The target was a RelE/ParE family toxin from a type II toxin-antitoxin system of Alteromonadaceae. Its binding site spanned a lysine-rich helix and neighbouring strands and loops, where basic and hydrophobic side chains lay close together.

Target sequence: MLPIHIQVKAKDDLKKILMHSVEEWGLERAERYYDDLTAGIASIADNPQIGFARDDIKAGYRQLAVEKHAVFYRVTKSKIHIIRILHERMLKSGHL

Starting binder, an antibody Fv: VH: EVQLVESGGGLVQPGGSLRLSCAASGFTLSDYDIHWVRQAPGKGLEWVGLIDQSLGGIIYDPKFQDRATISADNSKNTAYLQMNSLRAEDTAVYYCAREDNDALIYWGQGTLVTVSS VL: DIQMTQSPSSLSASVGDRVTITCRASRDIDDDLNWYQQKPGKAPKVLIYYADNLEEGVPSRFSGSGSGTDYTLTISSLQPEDFATYYCLQYEDLPLTFGQGTKVEIK

The predicted pose of the binder on its target:
Amino acid sequence: MLPIHIQVKAKDDLKKILMHSVEEWGLERAERYYDDLTAGIASIADNPQIGFARDDIKAGYRQLAVEKHAVFYRVTKSKIHIIRILHERMLKSGHL
Amino acid sequence: EVQLVESGGGLVQPGGSLRLSCAASGFTLSDYDIHWVRQAPGKGLEWVGLIDQSLGGIIYDPKFQDRATISADNSKNTAYLQMNSLRAEDTAVYYCAREDNDALIYWGQGTLVTVSS
Amino acid sequence: DIQMTQSPSSLSASVGDRVTITCRASRDIDDDLNWYQQKPGKAPKVLIYYADNLEEGVPSRFSGSGSGTDYTLTISSLQPEDFATYYCLQYEDLPLTFGQGTKVEIK
Repeated sequence: MLPIHIQVKAKDDLKKILMHSVEEWGLERAERYYDDLTAGIASIADNPQIGFARDDIKAGYRQLAVEKHAVFYRVTKSKIHIIRILHERMLKSGHL
Repeated sequence: EVQLVESGGGLVQPGGSLRLSCAASGFTLSDYDIHWVRQAPGKGLEWVGLIDQSLGGIIYDPKFQDRATISADNSKNTAYLQMNSLRAEDTAVYYCAREDNDALIYWGQGTLVTVSS
Repeated sequence: DIQMTQSPSSLSASVGDRVTITCRASRDIDDDLNWYQQKPGKAPKVLIYYADNLEEGVPSRFSGSGSGTDYTLTISSLQPEDFATYYCLQYEDLPLTFGQGTKVEIK
């Protein structure tokens, strides 16, 4: 299985998601959501083809819907790169 | 052939503003993250921020966030860095760089900004 | 912010010498480290990415190693064109941060 590499922008996305989720839902529900989200990211290693092709954004990009977020990633020979984790309502600007 | 050329540097008084340009050729600007990095004379490199046009987003080092603006004009294939409220410590060569695979691979030759009375 | 500390800050060496430069991160950066060379008046040029991957076109005398918080750039046999300042850059977390640089001079 290829290792998952979370790029700096995706790490920043995750920090913001956790912070906003705690503010909105409280700690317990935010932690469950975070666990579901990270489990969805982890599942990409088992099946790199699980997401939809998004070559329209950039060659090699794929998208996986996890809960209220889209996980954008690409697969190289050595790694699966997690590029961004965007709320579904933000997909309008990412779909341009 | 990938190329980046910075321009717009020069002499500015403290408290002033300046807009730097990063003209790209050999690739489509909006397909790649563009970073701004600066270097004070005789000093090391300092990251300023980035623009991701592909999936959207502009991210700054927090110390610049309230006075820097990164933008792009895709019709000119050019990225910009606007700096406001300039101080003497902002004197530096400013570079733009294109990211490939978590590395800043292609750099311009830089443009010098001098902040002096 | 992740602090990057390079050592030494400068060194003098002869052509043919083995040179090592170290970079220490304030916390684990999981091999998200790049090495750059900068010659006077020029932009930085990437040598190594992901701690130990040599960029295309870079001479094989350059190599990277390390893990966790401690990383090393090695020049196995110093050449006249290797006089430069070398920087590490961590790519683990934002803001991206550079080491302060290591100047390599010829004896």

All structures and effects on binding described here were computed, and none was measured. Binder residues carry the prefix H: (heavy chain) or L: (light chain), while target residues have no prefix. Numbering is sequential along each chain.

Step 1 introduced L:Asp93Glu and L:Leu96Phe into CDR-L3, and the variant ranked far lower than the start, which remained the working design. L:Asp93 had formed a salt bridge with Lys15, and L:Leu96 had grazed Val8. The edits preserved charge and hydrophobicity while adding size, so crowding was a possible cause, but no reliable pose emerged to show it.

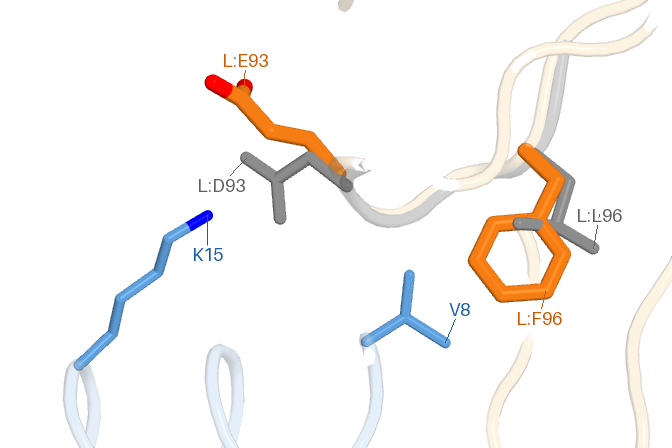
L:Asp93Glu and L:Leu96Phe are overlaid on the earlier pose near Val8 and Lys15, with old side chains gray, new ones orange and target residues blue. These views use one predicted model apiece and draw its polar contacts as dashes; the text counts only contacts that most of the models share.

In step 2, H:Ser54Leu with H:Asp102His was predicted to weaken binding greatly. H:Ser54 had lightly touched Ile57 and Tyr61, while H:Asp102 in CDR-H3 had hydrogen-bonded to His5 and rested against Gln7. The variant could not be placed with confidence; either added bulk or the loss of an acid facing a basic surface might have been responsible.

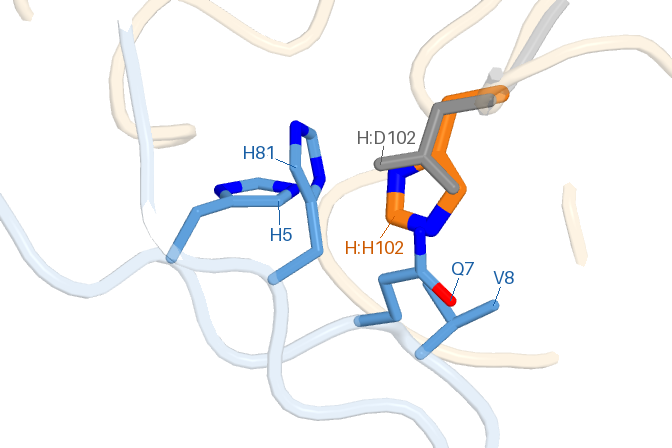
H:Asp102His is superimposed on the earlier pose beside His5, Gln7, Val8 and His81.

Step 3 paired H:Ile59Asn with H:Asp102Ser, and the predicted effect was strongly negative. H:Ile59 had made only marginal contact with Lys9 and Asp12. Serine, shorter than aspartate and uncharged, may have failed to maintain the hydrogen bond to His5, although the new contacts could not be established.

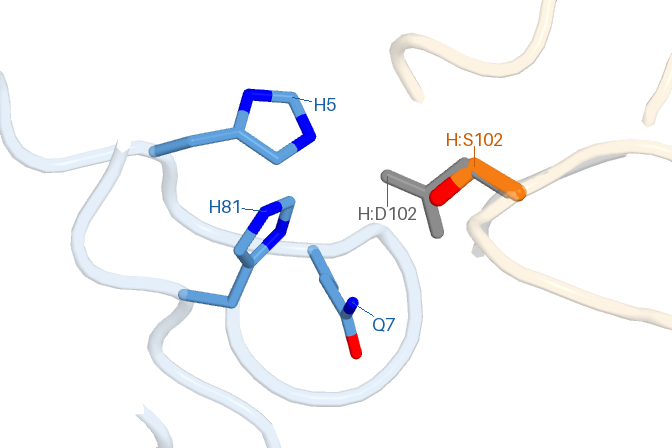
H:Asp102Ser is shown in the earlier pose with His5, Gln7 and His81.

The edits of step 4, H:Tyr32Lys and H:Gly56Asn, were predicted to destabilize the complex severely. H:Tyr32 had lain against Lys58, and the backbone of H:Gly56 had hydrogen-bonded to Arg84. No dependable pose was obtained. A lysine facing Lys58 would plausibly be repelled, and asparagine might not fit where the loop had used glycine.

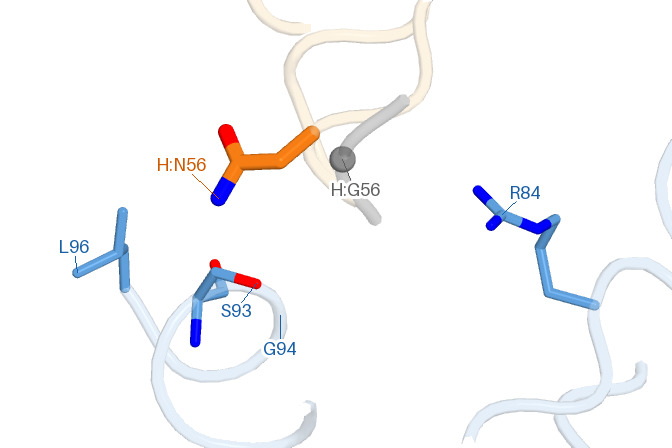
H:Gly56Asn is overlaid on the earlier pose near Arg84, Ser93, Gly94 and Leu96.

With H:Leu55Glu and H:Asn101Thr, step 5 ranked far below the working design. H:Leu55 in CDR-H2 had nestled among Ile57, Tyr61, Phe72 and Arg84, and H:Asn101 had hydrogen-bonded to Arg74. The variant's placement was uncertain, but burying a carboxylate in that largely hydrophobic patch was probably costly, and threonine may not have reached Arg74.

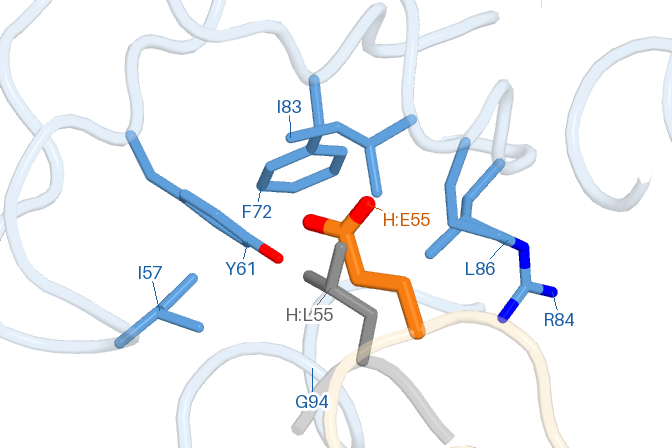
H:Leu55Glu is set into the earlier pose among residues including Ile57, Tyr61, Phe72 and Arg84.

Step 6 combined H:Leu55Lys with L:Glu92Asp and also had a large negative predicted effect. L:Glu92 had held Lys11 through a salt bridge and a backbone hydrogen bond, and aspartate shortened its reach. Lysine at H:55 would bring a positive charge into the hydrophobic patch beside Arg84. Without a trustworthy pose, either explanation remained possible.

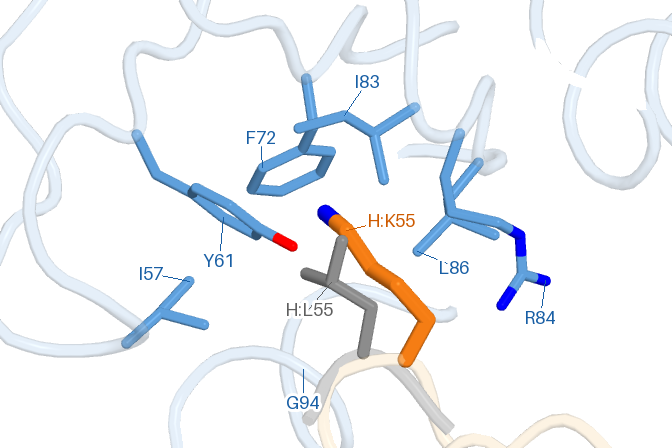
H:Leu55Lys appears in the earlier pose, surrounded by residues including Ile57, Tyr61, Phe72 and Arg84.

In step 7, H:Leu50Trp and H:Gly56Trp were predicted to weaken binding sharply. H:Leu50 had only brushed Lys9, whereas H:Gly56 had brought its backbone up to Arg84. The large indole rings may have crowded the interface or distorted CDR-H2, though the modelled arrangement was too uncertain to tell.

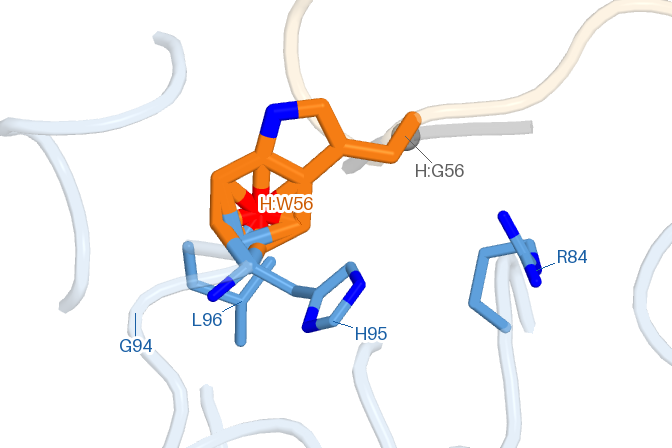
H:Gly56Trp is shown with Arg84, Gly94, His95 and Leu96.

Step 8 made the edits H:Asp33Asn and L:Glu92Gly and ranked much lower, leaving the starting sequence as the working design. H:Asp33 had formed a salt bridge with Lys9, as L:Glu92 had with Lys11. No convincing pose resulted, consistent with the removal of charges that had matched the helix.

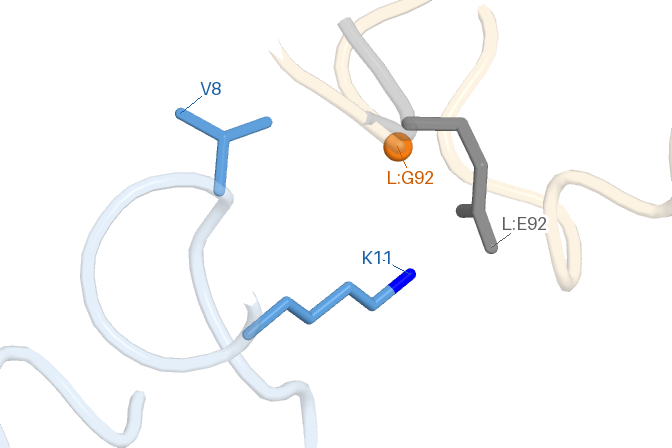
L:Glu92Gly is shown beside Val8 and Lys11.

Step 9 introduced H:Ser54Ala and L:Asp32Glu, which together were predicted to strengthen binding. The longer acid in CDR-L1 kept the salt bridge to Lys11 and also reached His5, hydrogen-bonding to it and lying against it. H:Ala54 stayed peripheral, grazing Ile57 and Leu96 where serine had grazed Ile57 and Tyr61. Elsewhere, H:Asp33 gained packing against Lys9. The glutamate's reach seemed the likelier source of the gain, although neither edit was tested alone. Both entered the working design.

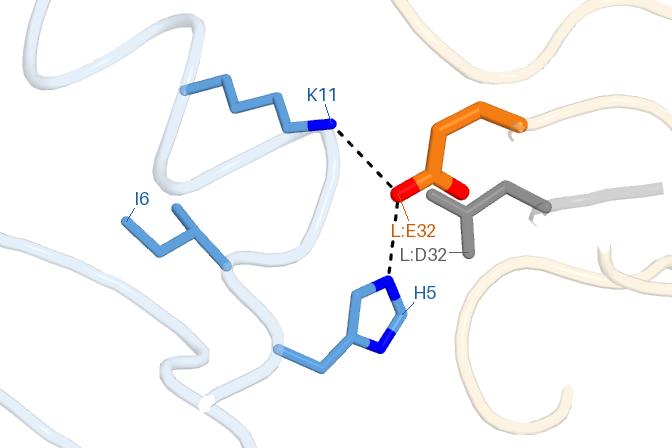
L:Asp32Glu is shown with His5, Ile6 and Lys11.

For H:Ala54Val with L:Leu94Tyr in step 10, the predicted effect was strongly negative. L:Leu94 had sat against Val8 and Asp12, and H:Ala54 at the edge of the hydrophobic patch. The new contacts could not be assigned reliably. Valine, like leucine earlier, may have been too bulky at H:54, or the tyrosine hydroxyl may have been poorly accommodated against the helix.

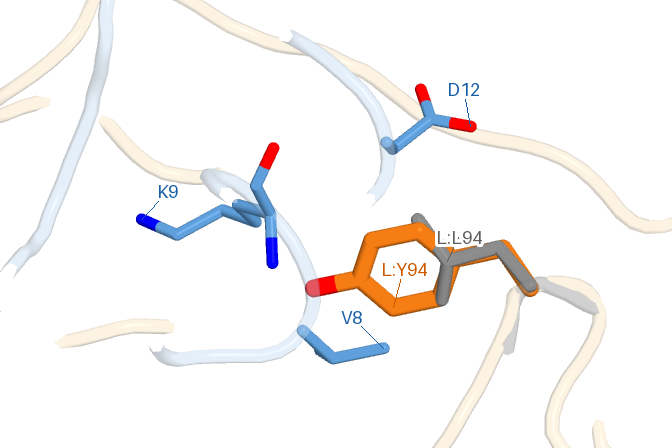
L:Leu94Tyr is overlaid on the earlier pose near Val8, Lys9 and Asp12.

Step 11, comprising H:Leu55His and L:Glu32Leu, was predicted to destabilize the complex greatly. The binder adopted a different pose. H:His55 lacked the leucine's contacts with Ile57, Tyr61 and Phe72; it instead lay against Arg84, Leu86 and Met90, with a hydrogen bond to Arg84 and a backbone hydrogen bond to Lys16. L:Leu32 met Gln7 and His81 in place of His5 and Lys11. Making a hydrophobic anchor polar and an acidic one hydrophobic probably removed support for the original orientation.

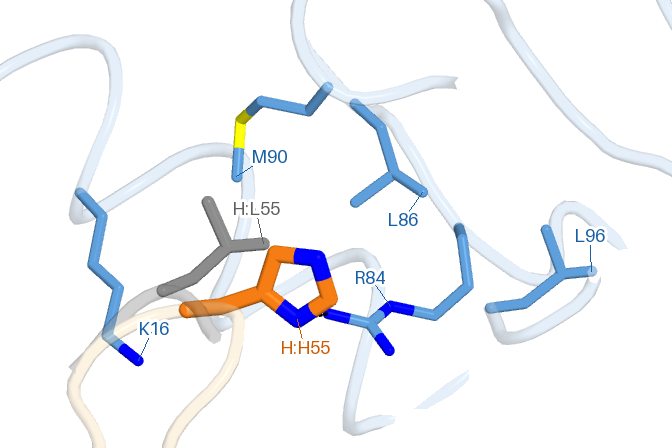
H:Leu55His is shown near Lys16, Arg84, Leu86, Met90 and Leu96, with the old binder superimposed on the new pose.

H:Asp52Lys and H:Ile59Gln followed in step 12, and the variant ranked far lower. H:Asp52 had formed salt bridges with both Lys9 and Arg84, while H:Ile59 had remained marginal. No pose was well defined, but reversing the charge between those basic residues was the more obvious liability.

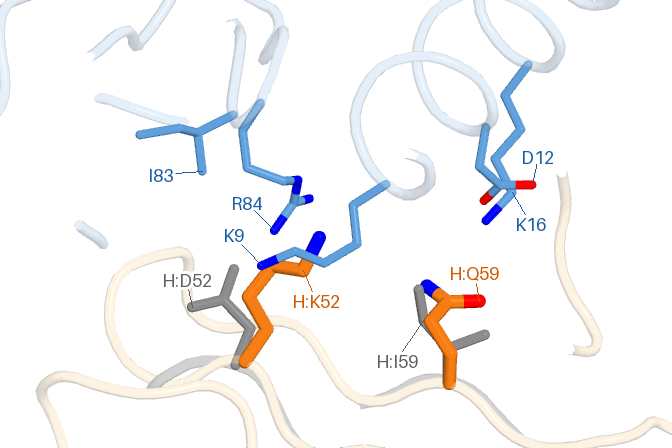
H:Asp52Lys and H:Ile59Gln are placed in the earlier pose with Lys9, Asp12, Lys16, Ile83 and Arg84.

In step 13, H:Leu55Phe with H:Gly57Glu was predicted to stabilize the complex. Phenylalanine retained the leucine's contacts, which by then comprised Ile57, Tyr61, Phe72, Ile83, Arg84 and Leu96, and extended to Leu86. H:Glu57 formed a salt bridge with Arg84, which glycine had scarcely touched. H:Ile59 gained packing against Lys9, as did L:Tyr50 against His5. In exchange, H:Asp33 and H:Asp52 lost their packing against Lys9, H:Gly56 lost its backbone hydrogen bond, and L:Arg27 approached the like-charged Lys15. Fuller coverage of the patch and the added charge pair apparently outweighed these costs, and both edits were carried forward.

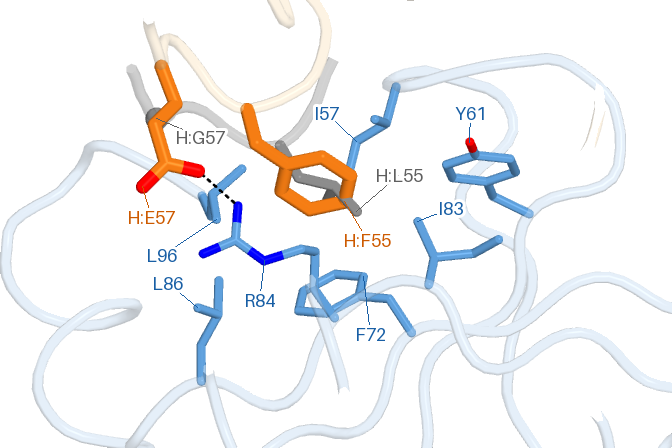
H:Leu55Phe and H:Gly57Glu are shown with Ile57, Tyr61, Phe72, Ile83, Arg84, Leu86 and Leu96.

Step 14 altered CDR-H3 with H:Glu99Asp and H:Asn101Asp, and the predicted effect was positive. In the working design, H:Asn101 had hydrogen-bonded to Gln7 and leaned on His81. Aspartate, nearly identical in shape, kept both contacts and added a salt bridge with Arg74. Shortening H:Glu99 removed a glancing contact with Gln7 and left no persistent replacement, while H:Asp31 gained packing against Lys58. The new salt bridge offered a plausible explanation, though the edits were not separated. Both were retained.

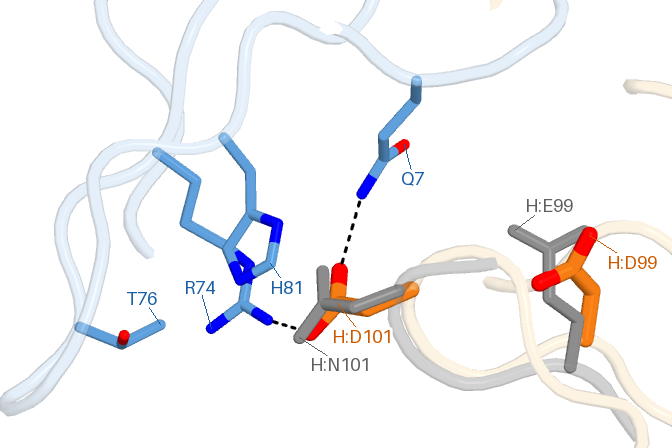
H:Asn101Asp and H:Glu99Asp are shown with Gln7, Arg74, Thr76 and His81.

Step 15 applied L:Tyr50Phe and L:Leu94Phe and left the ranking essentially unchanged. L:Phe50 lay against His5 and Lys79 as tyrosine had, suggesting that the hydroxyl mattered little. L:Phe94 kept the contacts with Val8 and Asp12 and also reached Lys9, against which H:Asp52 regained packing and H:Ile59 lost it. These exchanges may have balanced out, and neither edit was adopted.

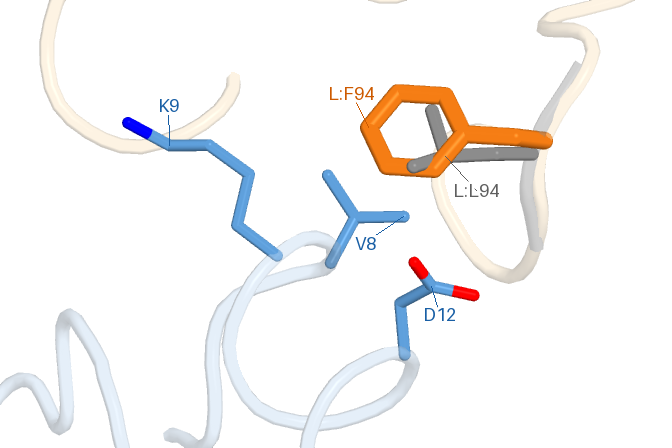
L:Leu94Phe is shown beside Val8, Lys9 and Asp12.

The best design overall was that of step 14, which ranked far higher than the start and had a confidently predicted interface. It carried H:Ser54Ala, H:Leu55Phe, H:Gly57Glu, H:Glu99Asp, H:Asn101Asp and L:Asp32Glu.

Final sequence: VH: EVQLVESGGGLVQPGGSLRLSCAASGFTLSDYDIHWVRQAPGKGLEWVGLIDQAFGEIIYDPKFQDRATISADNSKNTAYLQMNSLRAEDTAVYYCARDDDDALIYWGQGTLVTVSS VL: DIQMTQSPSSLSASVGDRVTITCRASRDIDDELNWYQQKPGKAPKVLIYYADNLEEGVPSRFSGSGSGTDYTLTISSLQPEDFATYYCLQYEDLPLTFGQGTKVEIK

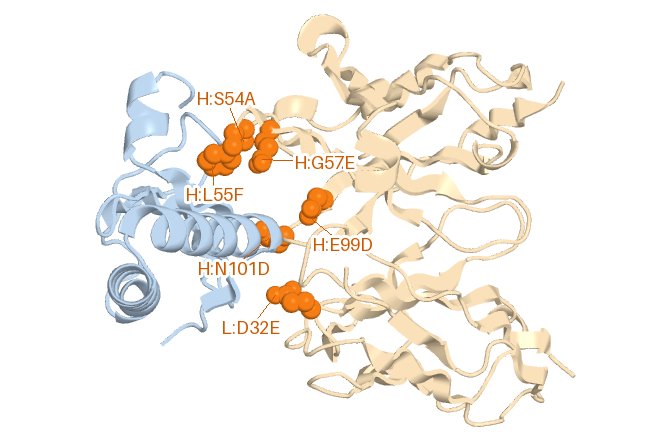
The whole final complex is shown with the target pale blue, the binder pale orange and side chains differing from the start as orange spheres.

Overall, the predictions favored an acidic binding surface around a hydrophobic anchor. The anchor was H:55, where phenylalanine covered the patch around Ile57, Tyr61, Phe72 and Leu86. On the heavy chain, H:Asp33 and H:Asp52 paired with Lys9, H:Asp52 and H:Glu57 with Arg84, and H:Asp101 with Arg74. On the light chain, L:Glu32 and L:Glu92 paired with Lys11, and L:Asp93 with Lys15. H:Asp102 engaged His5, Gln7 and Val8. Aromatic or hydrophobic side chains supported the interface at H:32 against Lys58, L:50 against His5 and Lys79, and L:91 and L:94 against Val8.

The predictions disfavored variants with charged or polar residues at H:55, larger hydrophobic residues at H:54, replacements for H:Gly56, or lysines facing the target's basic residues. Removing interface acids also went with much lower rankings, and even changes in their length had mixed outcomes. Because every step combined edits, these preferences remained inferences, but the favored designs consistently kept the existing salt bridges while extending to an adjacent target residue.